Researcher: The target is the late competence development protein ComFB: MSLRDAIDNFYERLVADAIEATREQTDNADYLTDVMCVALNRLPTRYYRHSIDMMFYLADEELKDMKDKSLAAVRAARAFVSEHRRE

The starting minibinder is: SEKLAKKLVKEALKRVLKELPGSKDVKKYIDLFLRLLDDYFKENGVSFKFYEKIIKKLKKKLKERGYMNGKKLSKKPISAKEFAKIIEEVLN

A model of the two together, with the target as the first chain:
């Protein structure tokens, strides 16, 4: 198992959920992939190795804050990507 | 989906019991269980919201049965059978 398979960025999970929660019927995969990239690049990284640290021990208040930031980043990313794809 | 999430929880439990049959260490069971479930949910595109539901119920059951005080896992021994019962109740 490679080193990159041994760690994950928790914001990838939260951004994926935020995208799904704000998904529109006209959204295609290429658009949403661009949105995900832009959103992640505007968020801090939160790497973890042991799922218990992010799933079990993370404080409820911190998780809510991370979710709120992820949703805000997705909304800003959607506006940014839409403006650069206006044709 | 919730149906797929429950199936993956059962799969994770089955593997924990195969890999740690005599551990009696509640932290070892939880560490492996959460790692497997995280991997399975990522591989299958299962939303993190189902993780949250499972973790919330798991914490509640662990506290009720004396395996968790506040945020700390107890050193009280747990059998593989008892761990399995707790997970199955979480799926309820």
């Amino acid at each position: 198992m490679s080193l990159r398979d041994a760690i994950d960025n928790f914001y990838e999970r939260l951004v994926a959920d935020a995208i799904e929660a704000t998904r529109e019927q006209t959204d295609n995969a290429d658009y949403l992939t661009d949105v995900m990239c832009v959103a992640l690049n505007r968020l801090p990284t939160r790497y973890y190795r042991h799922s218990i640290d992010m799933m079990f021990y993370l404080a409820d208040e911190e998780l809510k804050d991370m979710k709120d930031k992820s949703l805000a980043a997705v909304r800003a990313a959607r506006a940014f990507v839409s403006e650069h794809r206006r044709e | 989906s919730e149906k797929l999430a429950k199936k993956l929880v059962k799969e994770a439990l089955k593997r924990v019991l195969k890999e740690l049959p005599g551990s009696k260490d509640v932290k070892k069971y939880i560490d492996l269980f959460l790692r497997l479930l995280d991997d399975y949910f990522k591989e299958n595109g299962v939303s993190f919201k189902f993780y949250e539901k499972i973790i919330k119920k798991l914490k509640k059951k662990l506290k009720e049965r004396g395996y968790m005080n506040g945020k700390k896992l107890s050193k009280k021994p747990i059998s593989a059978k008892e761990f399995a019962k707790i997970i199955e109740e979480v799926l309820n």

Modeller: All structures and binding effects here are computed, not measured.

Researcher: The first step changes the binder's I to T at position 30, V to M at 46 and M to Q at 68. I30 packs against target I52 and F56, V46 grazes target R13, and loop residue M68 touches target F56. What do you anticipate?

Modeller: A predicted decline. T30 keeps target I52 but loses F56, Q68 still touches that ring, and M46 makes no lasting contact. Less hydrophobic cover for the ring may matter, but the substitutions can't be separated.

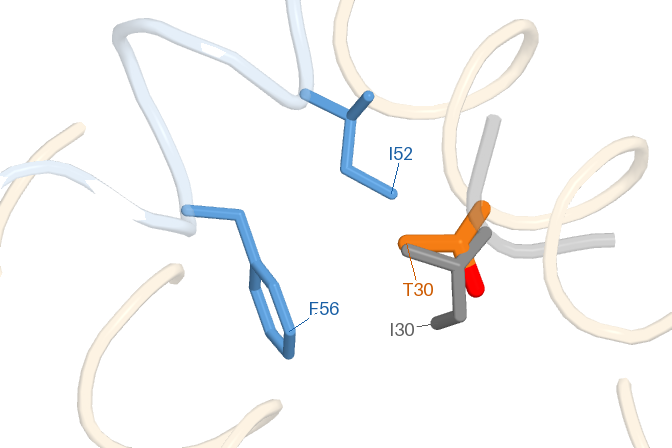
I to T at position 30 near target I52 and F56, with the old side chain gray, the new orange and target residues blue. Throughout, dashed lines are the polar contacts of just the one model drawn; the discussion ignores those that don't recur across predictions.

Researcher: Next, D to Y at 38, F to Y at 48 and L to I at 73. D38 pairs with target R13 and hydrogen-bonds to target Y48 and S51. F48 rests against target F10, L14, M55 and L63, and L73 against target F56. Which way does binding move?

Modeller: Downward, in the prediction. The binder's placement becomes uncertain, so contacts can't identify a cause.

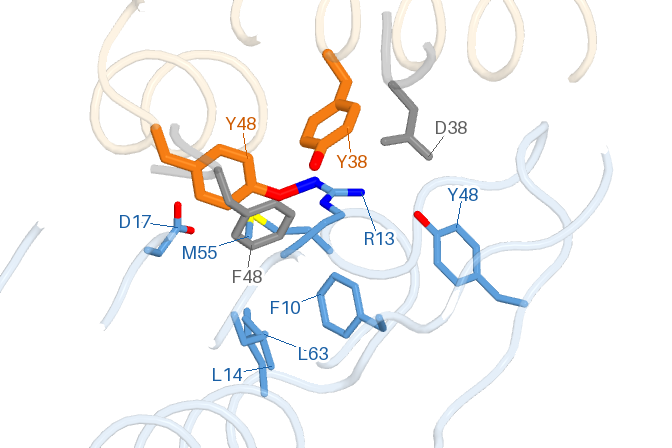
F to Y at 48 and D to Y at 38, with target F10, R13, L14 and Y48.

Researcher: What do you expect from L to I at 34? This helix residue packs against target I52 and F56.

Modeller: Probably weaker binding, by prediction, with no reliable pose. Isoleucine branches closer to the backbone and may fit these particular surroundings less well.

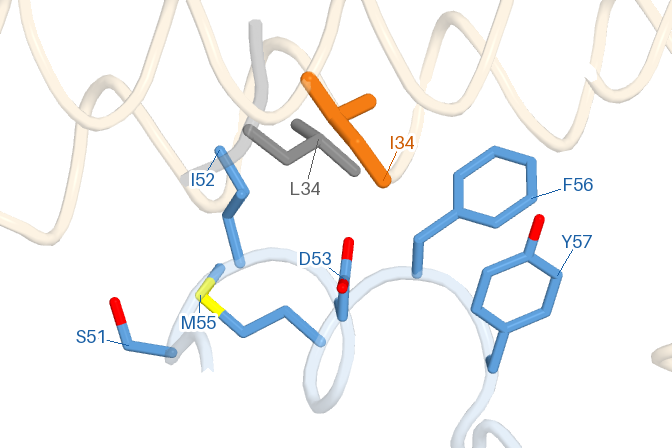
L to I at 34, with target S51, I52, M55 and F56.

Researcher: Up, down or flat for M to G at 68, the loop residue against target F56?

Modeller: Down, as modelled, and the docking is unclear. Glycine removes the side chain, plausibly uncovering the ring and loosening the loop.

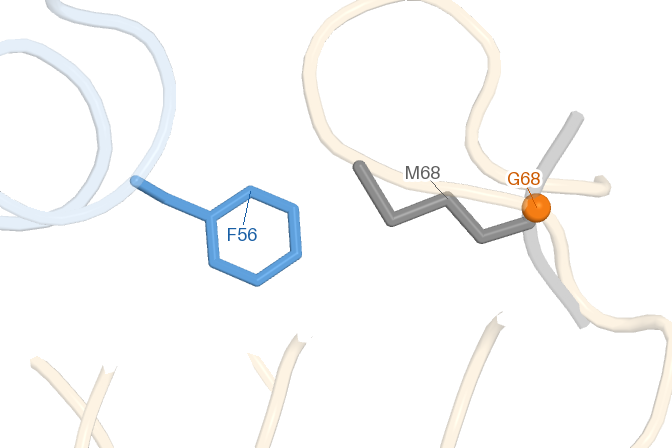
M to G at 68 near target F56, with the variant laid onto the earlier design's pose.

Researcher: What do you anticipate for K to R at 71? That loop lysine only brushes target Y57 and A59.

Modeller: A computed decline, without a dependable pose. The charge is preserved, and those faint contacts don't explain the result.

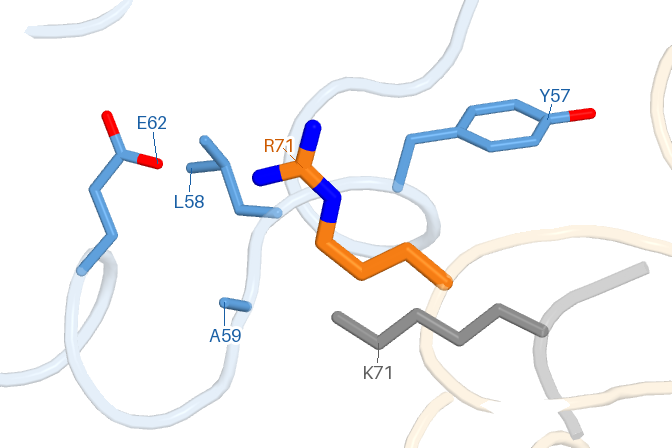
K to R at 71, with target Y57 and A59.

Researcher: Where does D to V at 38 move binding? The aspartate bonds with target R13, Y48 and S51, though it lies near the like-charged target D8.

Modeller: Sharply downward, in the prediction, with the placement unresolved. Valine can make neither a salt bridge nor side-chain hydrogen bonds, which probably hurts at this polar spot.

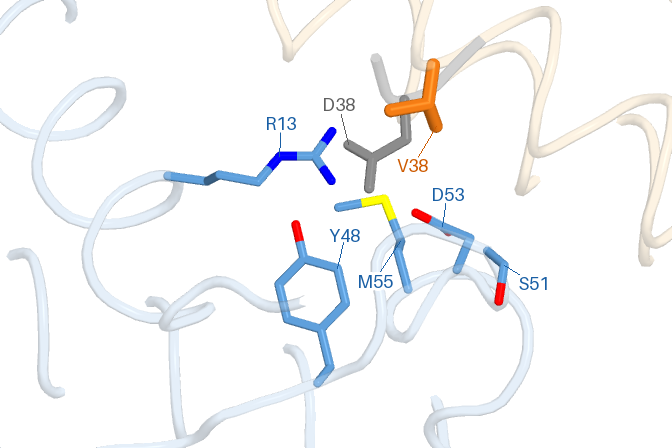
D to V at 38, with target R13, Y48 and S51.

Researcher: And D to S at 38, replacing that same partner of target R13?

Modeller: Weaker predicted binding, again without a trustworthy pose. Serine is polar but uncharged, so this design may be missing its counter-charge to the arginine.

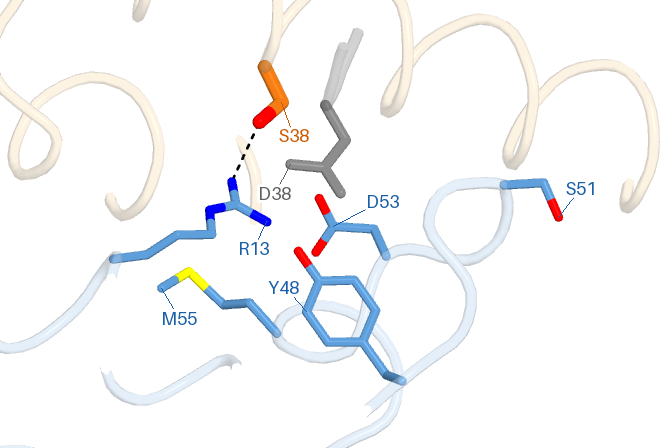
D to S at 38, with target R13, Y48 and S51.

Researcher: Up, down or flat for D to N at 38, K to R at 59 and M to D at 68? D38 pairs with target R13. K59 and M68 both touch target F56, and K59 hydrogen-bonds to its backbone.

Modeller: Down, as computed, with no clear arrangement. Losing the salt bridge or putting an acid beside the aromatic ring could each contribute.

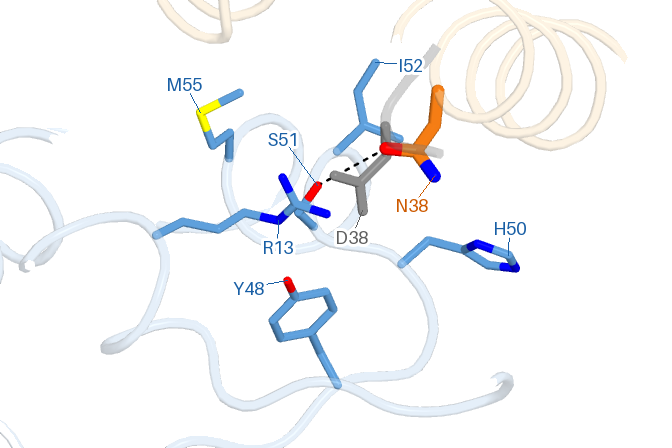
D to N at 38, with target R13, Y48 and S51.

Researcher: What do you anticipate from S to H at 47, a loop serine hydrogen-bonded to target D17?

Modeller: A predicted decline. H47 merely grazes target D17 and E20. Binder F48 also loses its backbone hydrogen bond to target D17, and binder D38 its bond to target Y48. The bulkier ring probably disturbs a close approach that serine allows.

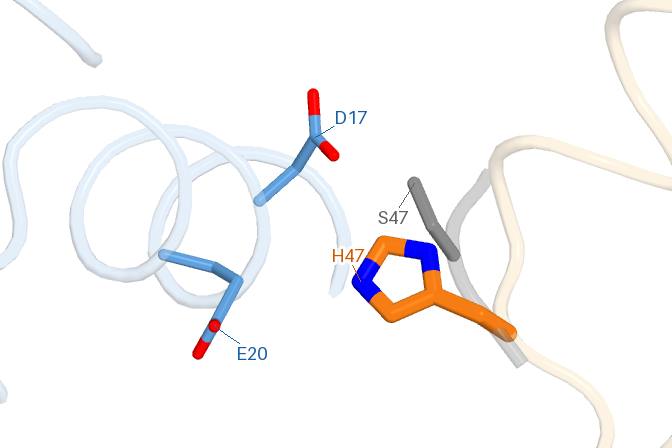
S to H at 47, with target D17 and E20.

Researcher: Which direction for L to E at 73, the loop leucine against target F56?

Modeller: Downward, as modelled. E73 hydrogen-bonds to target Y57 but leaves F56, apparently a poor trade for hydrophobic packing. The starting design remains the reference.

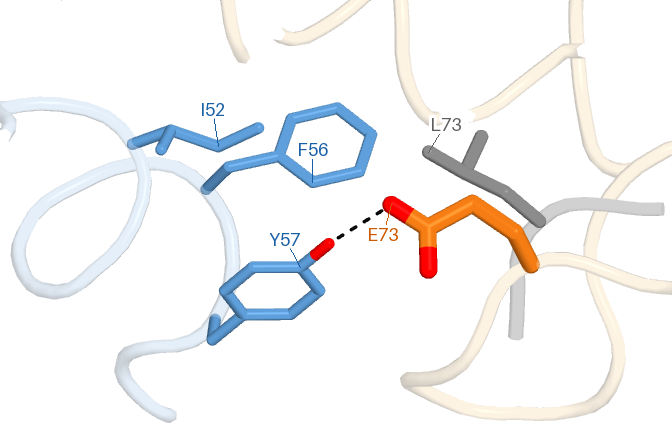
L to E at 73, with target F56 and Y57.

Researcher: What do you expect from I to L at 30, L to I at 34 and F to I at 48? The first two touch target I52 and F56. F48 meets target F10, L14, M55 and L63, and its backbone bonds to target D17.

Modeller: Stronger predicted binding, making this the reference. L30 keeps only target F56, while I34 spans target S51, I52, M55 and F56. I48 packs against target F10, L14 and D17 and retains the backbone bond. Since I34 fared worse alone, the side chains may fit better as a set, but none can take sole credit.

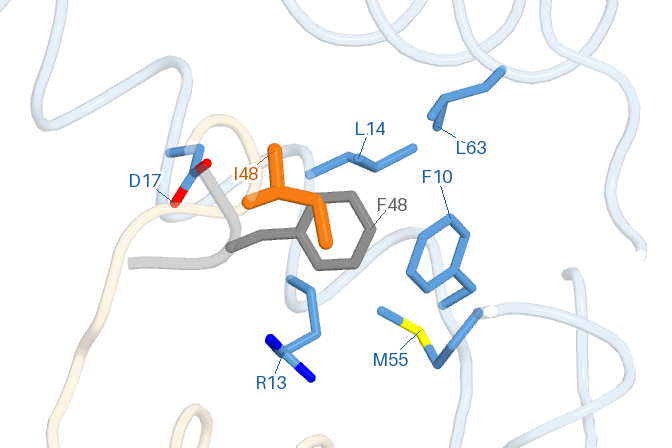
F to I at 48, with target F10, L14, D17, M55 and L63.

Researcher: Up, down or flat for L to I at 30, L to P at 62 and K to R at 71? Both leucines touch target F56, and K71 skims target Y57 and A59.

Modeller: Far down, by prediction, with no credible pose. Proline tends to break helices, making position 62 a suspect, though R71 was also unfavorable alone.

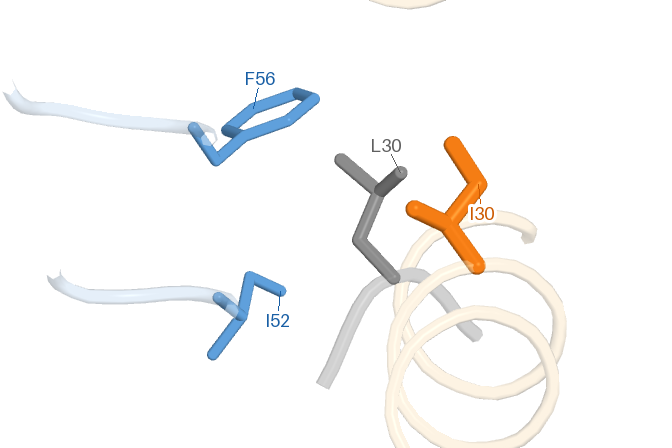
L to I at 30, with target I52 and F56.

Researcher: What do you anticipate for Y to E at 51? This helix tyrosine lies against target R13 and M55.

Modeller: A predicted improvement, carried forward as the reference. E51 forms a salt bridge with target R13 and still packs against target M55. Binder V46 gains a backbone hydrogen bond to that arginine too. The charge pairing likely outweighs some packing lost elsewhere.

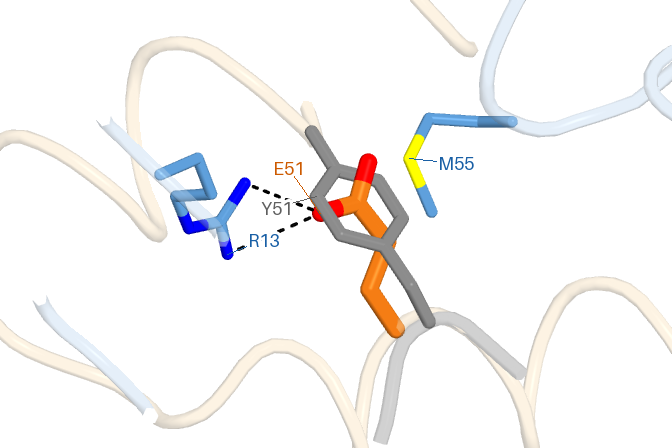
Y to E at 51, with target R13 and M55.

Researcher: Where does L to K at 73 take binding? The leucine still touches target F56.

Modeller: Downward, as computed. K73 finds no stable partner, and binder I34 also loses target F56. With both charges faring worse, position 73 appears to prefer a hydrophobic side chain.

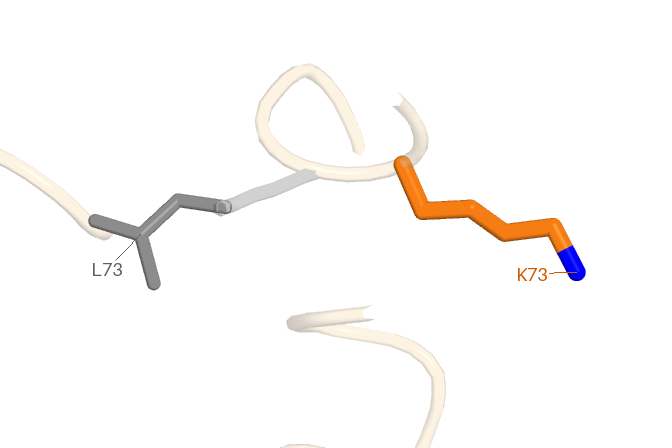
L to K at 73, with the old binder laid onto the new pose and no target residue close enough to draw.

Researcher: What do you expect from D to S at 38 in this reference? D38 pairs with target R13 and hydrogen-bonds to target S51.

Modeller: Much stronger predicted binding, so this becomes the reference. S38 only lightly touches target R13, S51 and M55, while binder I55 gains packing against target M55. The same substitution hurt earlier, but binder E51 now pairs with the arginine. A second acid may therefore be redundant or repulsive, although the hydrophobic substitutions could also contribute.

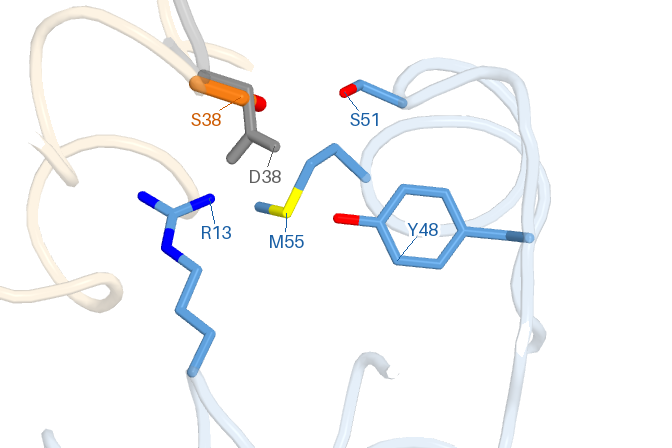
D to S at 38, with target R13, Y48, S51 and M55.

Researcher: Up, down or flat for V to I at 26, K to Y at 27 and M to K at 68? Only M68 has a steady contact, with target F56.

Modeller: Roughly flat in the prediction, so the reference stays. I26 makes no lasting contact, Y27 reaches target I52, and K68 still touches target F56. Gains and losses might be cancelling.

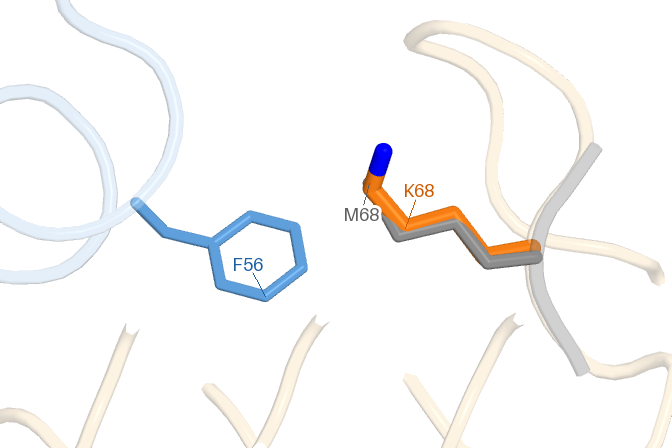
M to K at 68, with target F56.

Researcher: What do you anticipate from M to K at 68 alone, at that contact with target F56?

Modeller: A large predicted decline. K68 keeps the contact, but packing disappears between binder I34 and target M55, and between binder K42 and target R13. Uncharged methionine probably suits the ring better. The previous step's other substitutions apparently compensated, perhaps through binder Y27.

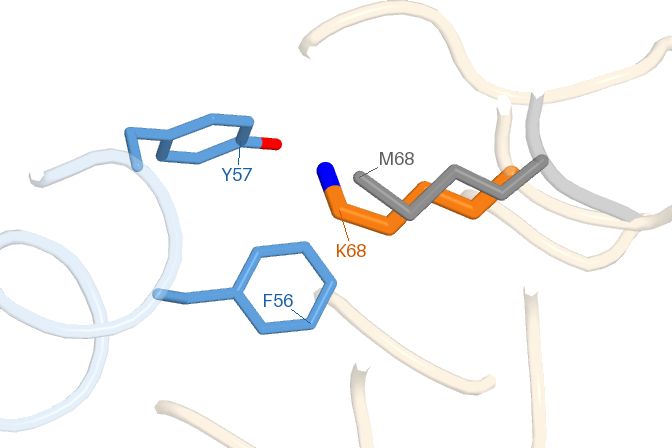
M to K at 68 near target F56 and Y57, with the old binder laid onto the new pose.

Researcher: Which direction for K to I at 59? This helix lysine packs against target F56 and hydrogen-bonds to its backbone.

Modeller: Steeply downward, as modelled. I59 keeps the packing but cannot make that bond. Binder K71 bonds to the same backbone instead, seemingly without making up the loss.

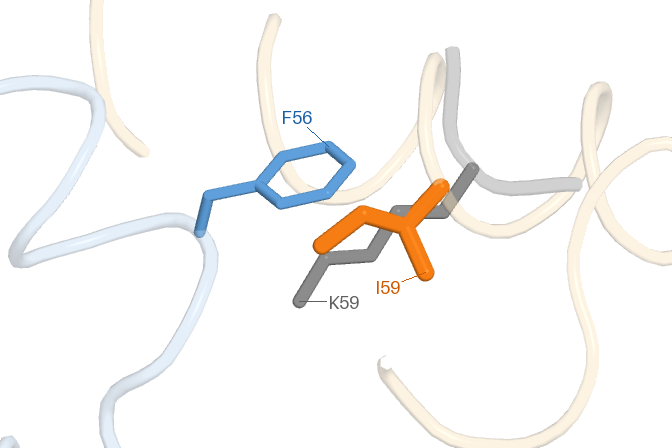
K to I at 59, with target F56.

Researcher: Which design is best overall?

Modeller: The one carrying L30, I34, S38, I48 and E51, predicted to bind far better than the start, with a confidently modelled interface: SEKLAKKLVKEALKRVLKELPGSKDVKKYLDLFIRLLSDYFKENGVSIKFEEKIIKKLKKKLKERGYMNGKKLSKKPISAKEFAKIIEEVLN

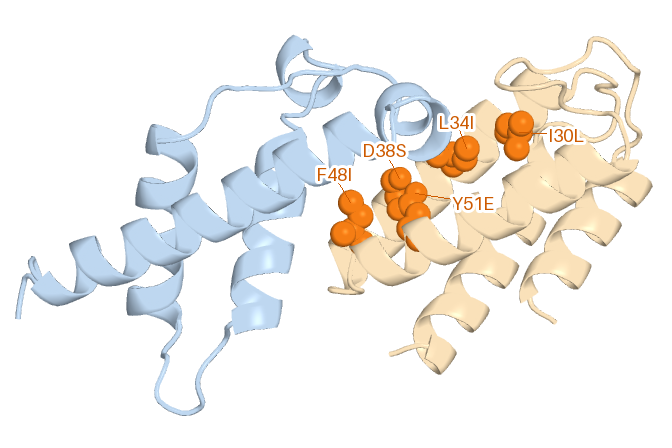
The final complex, with the target pale blue, the binder pale orange and side chains that differ from the start as orange spheres.

Researcher: What does this target want from a binder?

Modeller: The predictions favor hydrophobic cover around target F56, from binder L30, I34, I55, L62, M68 and L73, with binder K59 bonding to its backbone. Binder I48 supplies hydrophobic packing against target F10 and M55, while its backbone and the small, polar binder S47 hydrogen-bond to target D17.

Target R13 appears best served by a glutamate at binder position 51, with serine at 38 favored once that is present. Binder K42 and E52 pair with target D8 and K67 respectively, though neither was varied.

The predictions discourage charge at binder positions 68 and 73, glycine at 68, a bulky ring at 47, losing the hydrogen bond from 59, and removing the acid at 38 before the arginine has another partner.